A phenylalanine set among arginines, lysines and an aspartate on one helix is the most distinctive residue of this site on the ribonuclease P protein component from Helicobacter. The design being modified is a helical minibinder of 75 residues. Every structure and outcome here is a computed prediction, and none comes from a binding measurement.

Target sequence: MQQSTNTKHKKIDTLKNSYEFDIVFKNGLRFNRDFMAIYAMPLRDFIFHLRKKKQYNRFIESKMLLGFSINKKVAKACKRNLIRRRIKAVMQEYGTKYRGYAFVFICRKGISDYDFIALKKHILYSTKKLTQARNITENK

Starting binder: MEESARELARRLGREIIEAAEEGEDSSEAVFRLIELADSGSDAAALYRRAFDITFDYNVLGESVEDALRRLESLQ

Structure prediction before any mutation:
Amino acid sequence: MQQSTNTKHKKIDTLKNSYEFDIVFKNGLRFNRDFMAIYAMPLRDFIFHLRKKKQYNRFIESKMLLGFSINKKVAKACKRNLIRRRIKAVMQEYGTKYRGYAFVFICRKGISDYDFIALKKHILYSTKKLTQARNITENK
Amino acid sequence: MEESARELARRLGREIIEAAEEGEDSSEAVFRLIELADSGSDAAALYRRAFDITFDYNVLGESVEDALRRLESLQ
Repeated sequence: MQQSTNTKHKKIDTLKNSYEFDIVFKNGLRFNRDFMAIYAMPLRDFIFHLRKKKQYNRFIESKMLLGFSINKKVAKACKRNLIRRRIKAVMQEYGTKYRGYAFVFICRKGISDYDFIALKKHILYSTKKLTQARNITENK
Repeated sequence: MEESARELARRLGREIIEAAEEGEDSSEAVFRLIELADSGSDAAALYRRAFDITFDYNVLGESVEDALRRLESLQ
């Protein structure tokens, strides 16, 4: 029997299935740049939409969800993994600020031209706009 | 014997919070609140508010005392 002290400070899970991504694309707000698009939606709404799939149980205890969409045309596998790790590191560092959201990062050609500091600044700006913008398409 | 929607929403919300405080599984109650909130009935908004209260407690870290008080205040 393994004895360990498991302290989970923040629980961040990843999106895996296409229908999970589709929920965020259909229901989320988008912030778009040439090299990257970010979708965000409230996690409580995501859980509400997911109930039909019976696999949503793994998200009941999640504090934040991250999805990554990086086409093979963007970079080779090792660089795609680096891009994912860098974005995840930023979101984990600021996890308390972004609790209760699901994000999808769509990474495009050109993203590899940015070092970590520059990428971090873009991510923080974009996610701030997405989480502060209630409904930029709201009509009167 | 039939519960009012308000009584049911409070009961399910309390069950979720109390189970979590005792380290017990609350998944069925959570799923039932989601189902009721998605039902299209006149009470759907009430069930959604109960779900939101349990979410604020579980995910956003609202205290157990505040969550229970909010559940009691459901109209």

The starting design has no reliably predicted position on the target, so its contacts cannot be trusted. It is the initial running best, the design on which a replacement is made and against which it is judged.

## Trial 1: D52W

Replacing Asp52 in the binder's third helix with tryptophan, D52W, ranks worse. A small acid gives way to a bulky aromatic ring, changing charge and size together. Neither design is placed with confidence, so contacts cannot say which change matters.

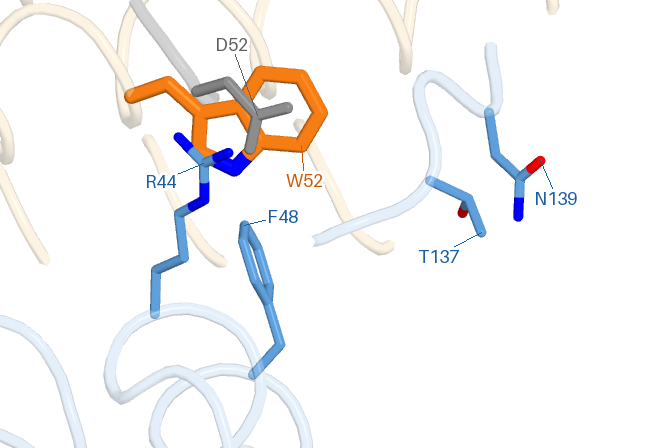
D52W near target Arg44 and Phe48, with the old side chain in gray, the new one in orange and target residues in blue. Here and below, any dashes link polar atoms that lie close in one sampled model; a bond that most other predictions lack is treated as absent in the text.

## Trial 2: R48K

R48K, also in helix 3, ranks worse than the running best. Lysine keeps the positive charge but lacks arginine's flat guanidinium group, which can donate several hydrogen bonds. Charge alone may be insufficient here, although the binding mode remains uncertain.

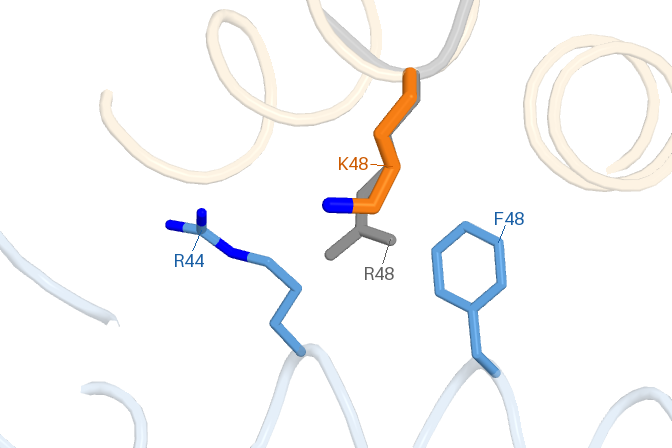
R48K beside target Arg44 and Phe48, with the old binder overlaid on the new pose.

## Trial 3: V59H

Predicted affinity is lower with V59H. Near the end of helix 3, a small branched hydrocarbon becomes a larger, rigid, polar ring. There is no dependable pose to explain the loss, and the binder keeps Val59.

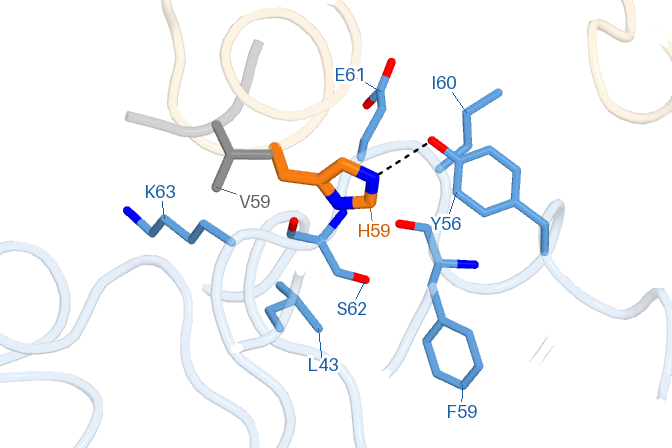
V59H with target Leu43, Tyr56 and the stretch from Phe59 to Lys63.

## Trial 4: L60N

The neighboring replacement, L60N, ranks worse. Asparagine is more polar than leucine and less inclined to form a helix. Either property could matter at this end of helix 3, but the placement is too uncertain to choose between them.

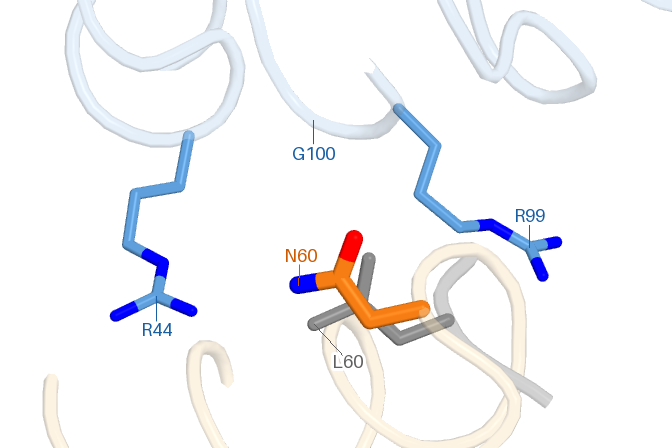
L60N near target Arg44, Arg99 and Gly100.

## Trial 5: R48M

R48M lowers predicted affinity. Methionine offers a long, flexible chain without a charge, and the complex is still poorly defined. Since lysine also falls short, a reasonable inference is that the binder's Arg48 contributes through its particular head group.

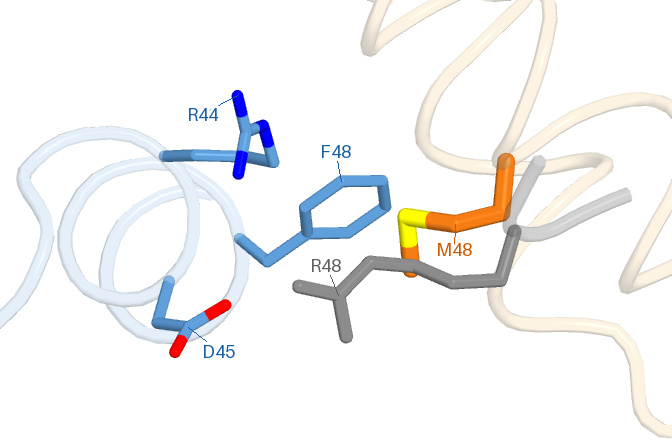
R48M beside target Arg44, Asp45 and Phe48.

## Trial 6: E35Y

With E35Y, in the binder's second helix, the ranking is about the same. Trading an acid for an aromatic ring is a substantial chemical change, yet it does not settle the binder into a pose. Glu35 stays.

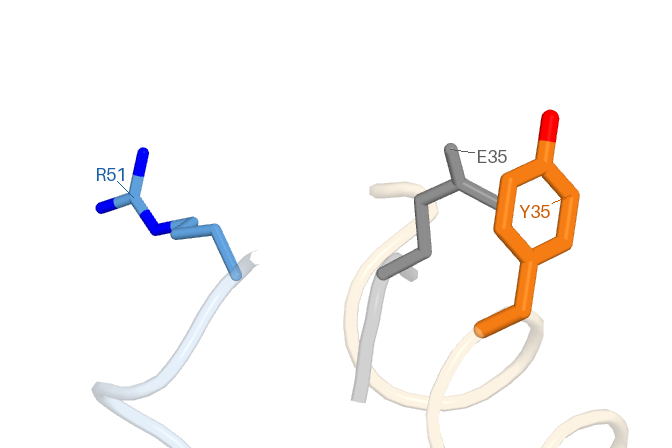
E35Y near target Arg51.

## Trial 7: F51W

F51W leaves predicted affinity essentially unchanged. This helix 3 position appears to tolerate a larger aromatic side chain, though no contacts can be assigned to either ring. A tie does not displace the running best, so the binder retains Phe51.

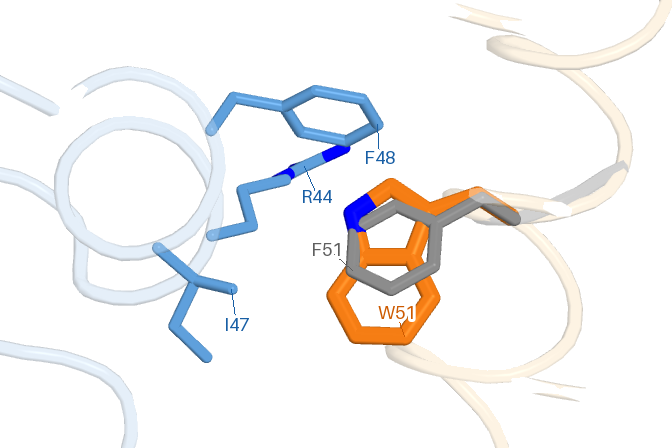
F51W with target Arg44, Ile47 and Phe48, the old binder superimposed on the new pose.

## Trial 8: D52I

The design carrying D52I ranks worse. Isoleucine, like tryptophan, puts a hydrophobic group in place of the helix 3 carboxylate. The lost charge is a plausible common cause, but no trustworthy pose confirms it.

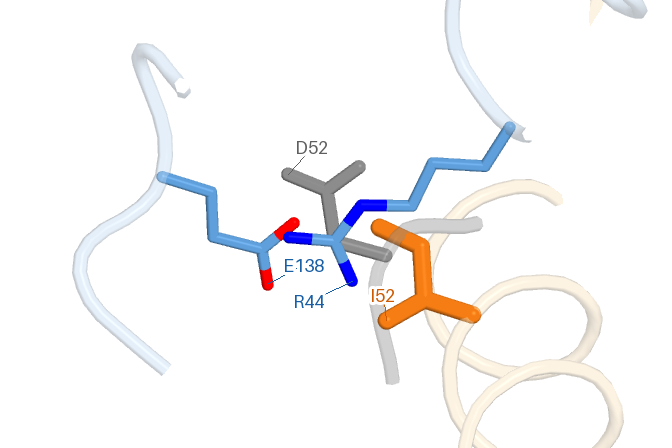
D52I near target Arg44 and Glu138.

## Trial 9: A37I

A37I ranks about level with the running best. The extra hydrophobic bulk on helix 2 brings neither an evident benefit nor a well-defined complex, and the replacement is not carried forward.

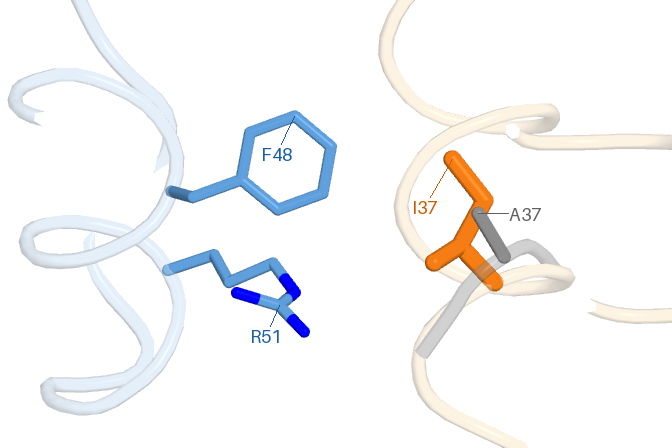
A37I beside target Phe48 and Arg51, with the old binder overlaid on the new pose.

## Trial 10: D52A

Trimming the binder's Asp52 to alanine, D52A, gives lower predicted affinity. Alanine is small and suits a helix, so crowding is an unlikely explanation. Even without a clear pose, losses with three side chains of very different sizes suggest that the aspartate itself is useful.

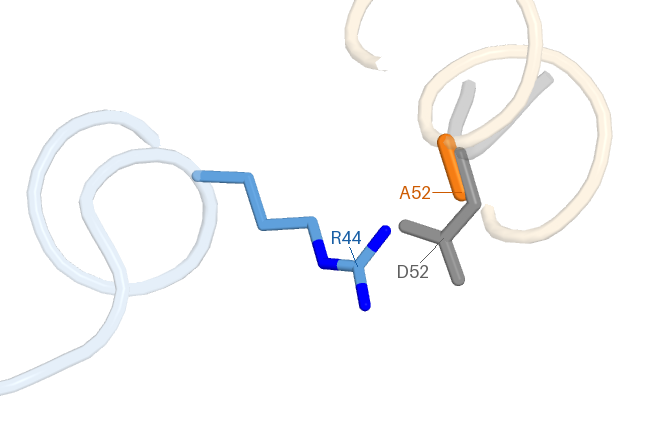
D52A near target Arg44.

## Trial 11: F55D

F55D ranks worse. It exchanges a broad hydrophobic ring on helix 3 for a short acid that is costly to bury. Lost packing is a possible cause, though neither model locates the binder well enough to show it.

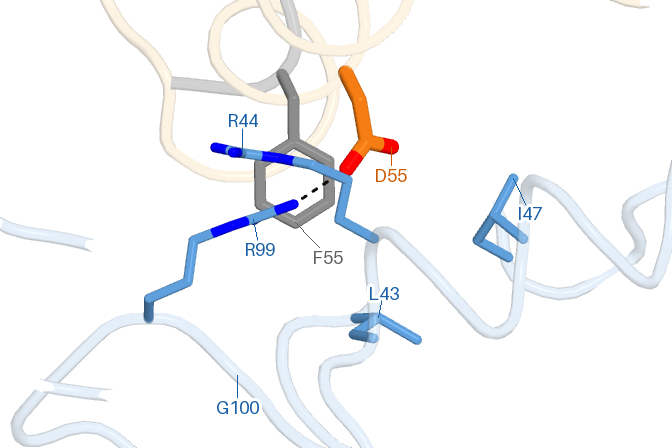
F55D among target Leu43, Arg44, Ile47, Arg99 and Gly100.

## Trial 12: R48H

Predicted affinity falls with R48H. Histidine is shorter than arginine and mostly neutral, which fits the idea that this binder position needs arginine's reach and head group. The pose is unresolved, and the starting design is still the running best.

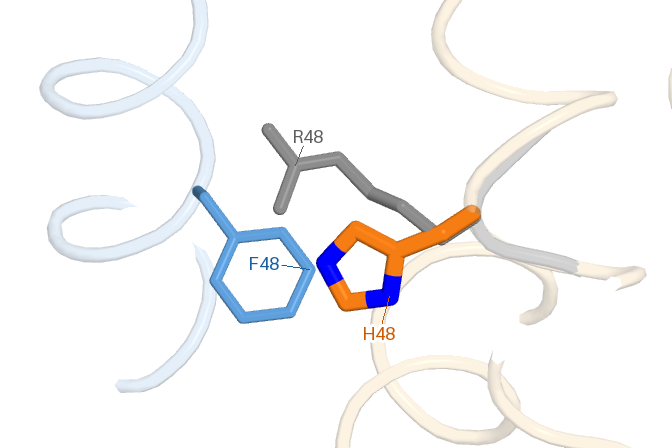
R48H beside target Phe48, with the old binder superimposed on the new pose.

## Trial 13: F31G

F31G, in helix 2, ranks better and becomes the running best. The binder now has a confidently predicted position, in which its Gly31 only grazes target Tyr56.

So faint a contact hardly explains the gain, and glycine usually destabilizes a helix. A likelier reading is that the phenylalanine ring obstructed this arrangement, and that removing it lets other binder residues reach the target.

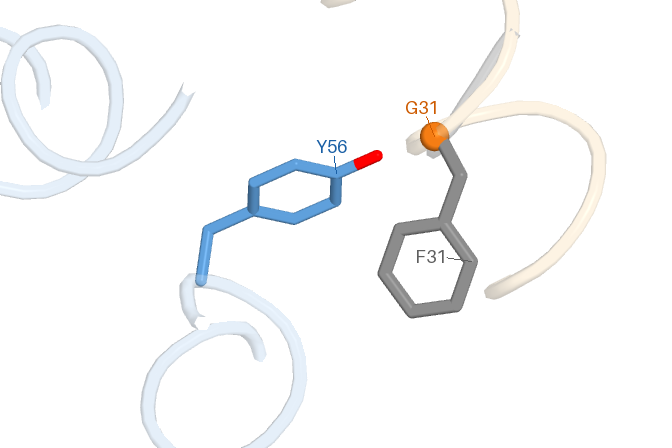
F31G near target Tyr56, with the old binder overlaid on the new pose.

## Trial 14: I34V

Made on the Gly31 design, I34V ranks about the same. Ile34, in binder helix 2, rests against target Arg51 and Tyr56. With the smaller valine the pose shifts, and the side chain lies against target Phe48, Arg51 and Lys52.

Other contacts move too. Binder Val30 transfers from target Ile60 to Arg51, binder Glu35 swaps a hydrogen bond to target Tyr56 for a salt bridge with Lys54, and binder Asp38 meets target Lys52. Binder Asp25 also leaves the like charge of target Glu61. These gains and losses seem to cancel, and Ile34 stays.

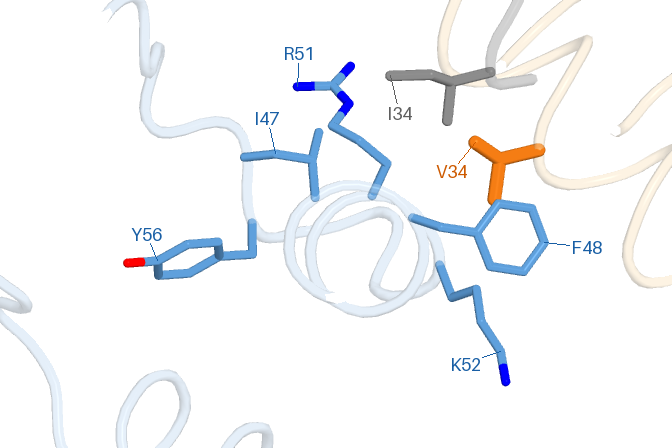
I34V with target Ile47, Phe48, Arg51, Lys52 and Tyr56.

## Trial 15: D38S

D38S makes little difference to predicted affinity. Asp38, on binder helix 2, both touches target Arg51 and forms a salt bridge with it, whereas serine keeps only the packing. Meanwhile binder Ile34 and Phe51 gain contact with target Phe48, and binder Asp25 is no longer close to target Glu61.

Those changes may offset the lost bridge, or the bridge may be worth little, as is common for charge pairs exposed to water. The running best keeps Asp38.

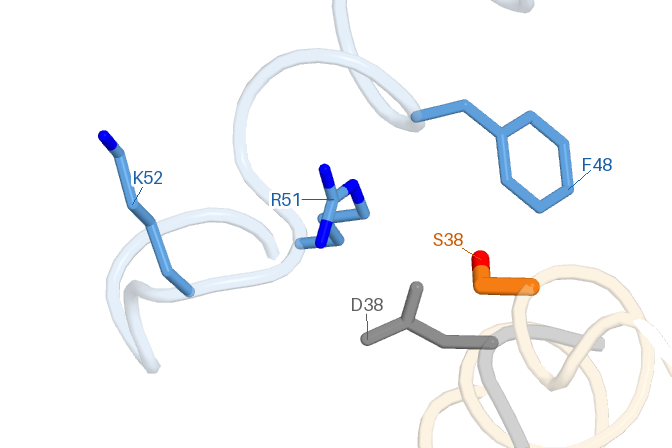
D38S near target Phe48, Arg51 and Lys52.

## Trial 16: R48L

R48L ranks worse. In the running best, binder Arg48 forms a salt bridge with target Asp45 and lies against the ring of target Phe48, despite sitting near the like charge of target Arg44. With leucine, the binder can no longer be placed reliably.

These contacts offer a reading of the earlier replacements here. Lysine supplies charge, methionine and leucine supply nonpolar surface, and histidine supplies a flat group. Apparently only arginine, of those tried, has the reach and shape to serve both the acid and the ring.

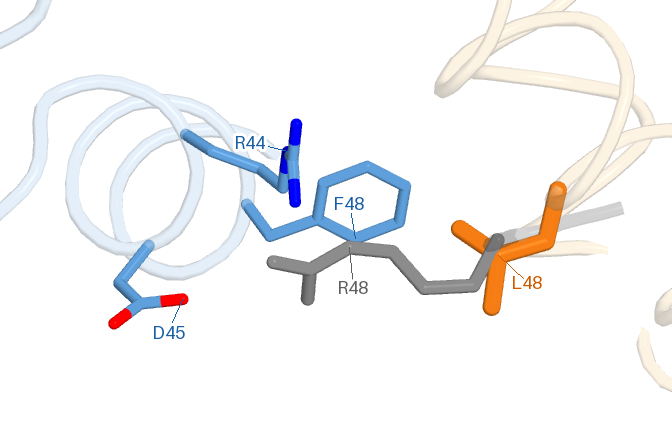
R48L beside target Arg44, Asp45 and Phe48.

## Trial 17: F51Q

Predicted affinity is far lower with F51Q. Binder Phe51 presses against target Arg44, and with glutamine in its place confidence in the pose is lost.

Although arginine is charged, its hydrocarbon stem and flat head make good surfaces for an aromatic ring. Tryptophan's neutral result on the starting design supports the inference that this position needs a broad aromatic face, which flexible, polar glutamine cannot provide.

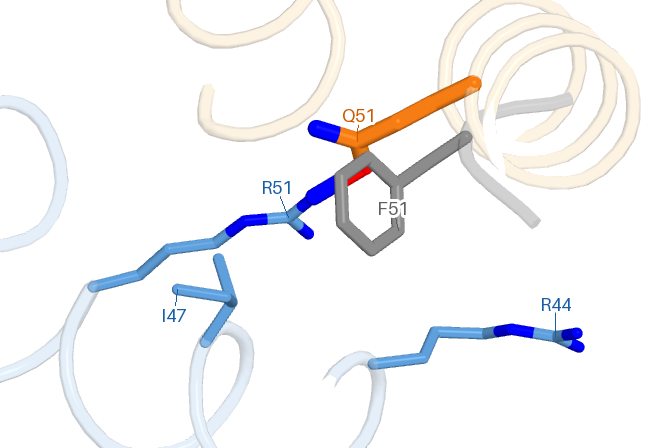
F51Q with target Arg44, Ile47 and Arg51.

## Trial 18: G31D

G31D ranks better and is carried forward. Where glycine only brushed target Tyr56, binder Asp31 forms a salt bridge with target Arg51. The pose shifts as well: binder Val30 moves from target Ile60 to Arg51, and binder Ile34 leaves target Tyr56 and gains Phe48 and Lys52. The close approach of binder Asp25 to target Glu61 disappears.

Much the same rearrangement accompanies I34V without improving the ranking, which points to the aspartate itself as the likely source of the gain. It adds a complementary charge without restoring phenylalanine's bulk, and may also steady the helix relative to glycine.

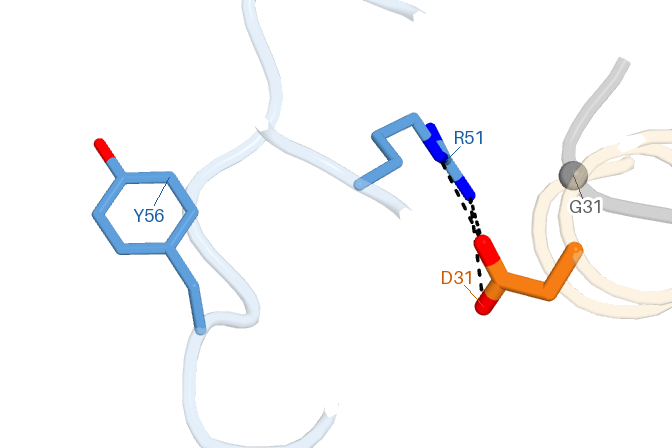
G31D near target Arg51 and Tyr56.

## Trial 19: V59Q

Added to the Asp31 design, V59Q ranks far better and becomes the running best. Binder Val59 rests on target Lys63 and makes a backbone hydrogen bond to it. Gln59 keeps that bond, packs against target Ile60 instead, and adds hydrogen bonds to the backbone of target Phe59 and Ser62.

Loops often leave backbone groups free to pair, and glutamine's amide can both donate and accept hydrogen bonds. It probably fastens this end of helix 3 to the target loop. Histidine's poorer ranking suggests that reach and geometry matter as well as polarity, although that trial uses the starting design and is not a direct comparison.

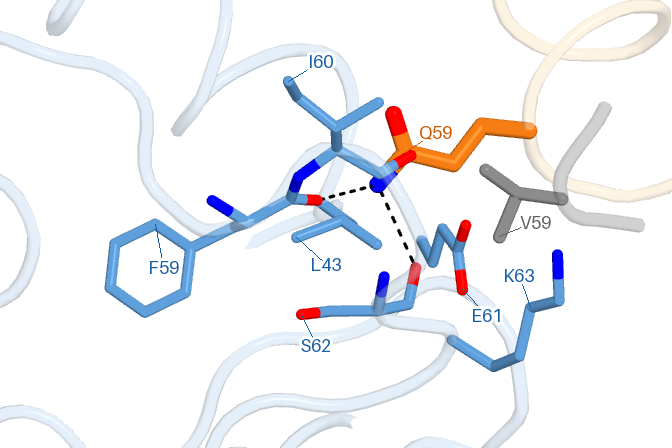
V59Q with target Leu43 and the loop from Phe59 to Lys63.

## The resulting design

The overall best design is: MEESARELARRLGREIIEAAEEGEDSSEAVDRLIELADSGSDAAALYRRAFDITFDYNQLGESVEDALRRLESLQ

It differs from the start by F31D, reached by way of glycine, and V59Q. It ranks far better than the starting design, and its interface is predicted with confidence.

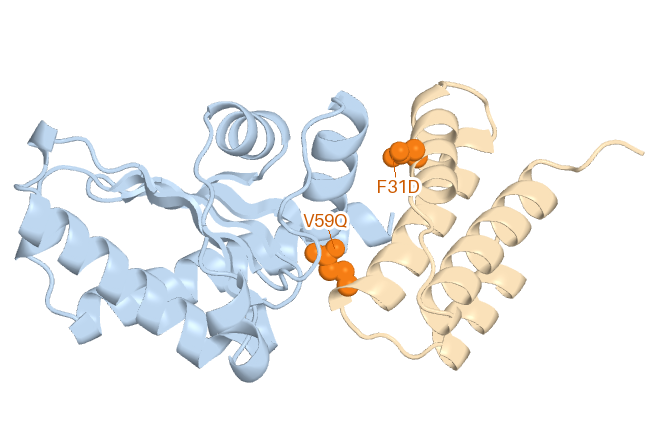
The whole final complex, with the target in pale blue, the binder in pale orange and the side chains that differ from the start as orange spheres.

## What this target wants from a binder

The predictions favor two binder helices that combine nonpolar packing with well-placed charges. On helix 3, Phe51 covers target Arg44 and Phe48, while Phe55 lies against target Leu43, Arg44 and Ile47. Binder Arg48 engages target Asp45 and Phe48, and binder Asp52 and Asp56 both form salt bridges with target Arg44. Aspartate is preferred at 52 even though it sits near target Asp45.

At the end of that helix, the models favor glutamine at 59 to bond with the target's loop backbone. Beside it, binder Leu60 touches target Gly100 and makes a backbone hydrogen bond to target Arg99.

On helix 2, they favor a small acid at 31, facing target Arg51. Binder Val30, Ile34 and Ala37 provide packing across target Phe48, Arg51 and Lys52, and binder Asp38 pairs with that lysine. Binder positions 34, 35, 37 and 38 each tolerate the one replacement tried, while the roles of 30 and 56 rest on modelled contacts alone.

On the binder, the predictions argue against a bulky ring at 31, replacing the arginine at 48, or removing the acid at 52. They also disfavor histidine at 59 and the polar replacements tried at 55, 60 and, most strongly, 51.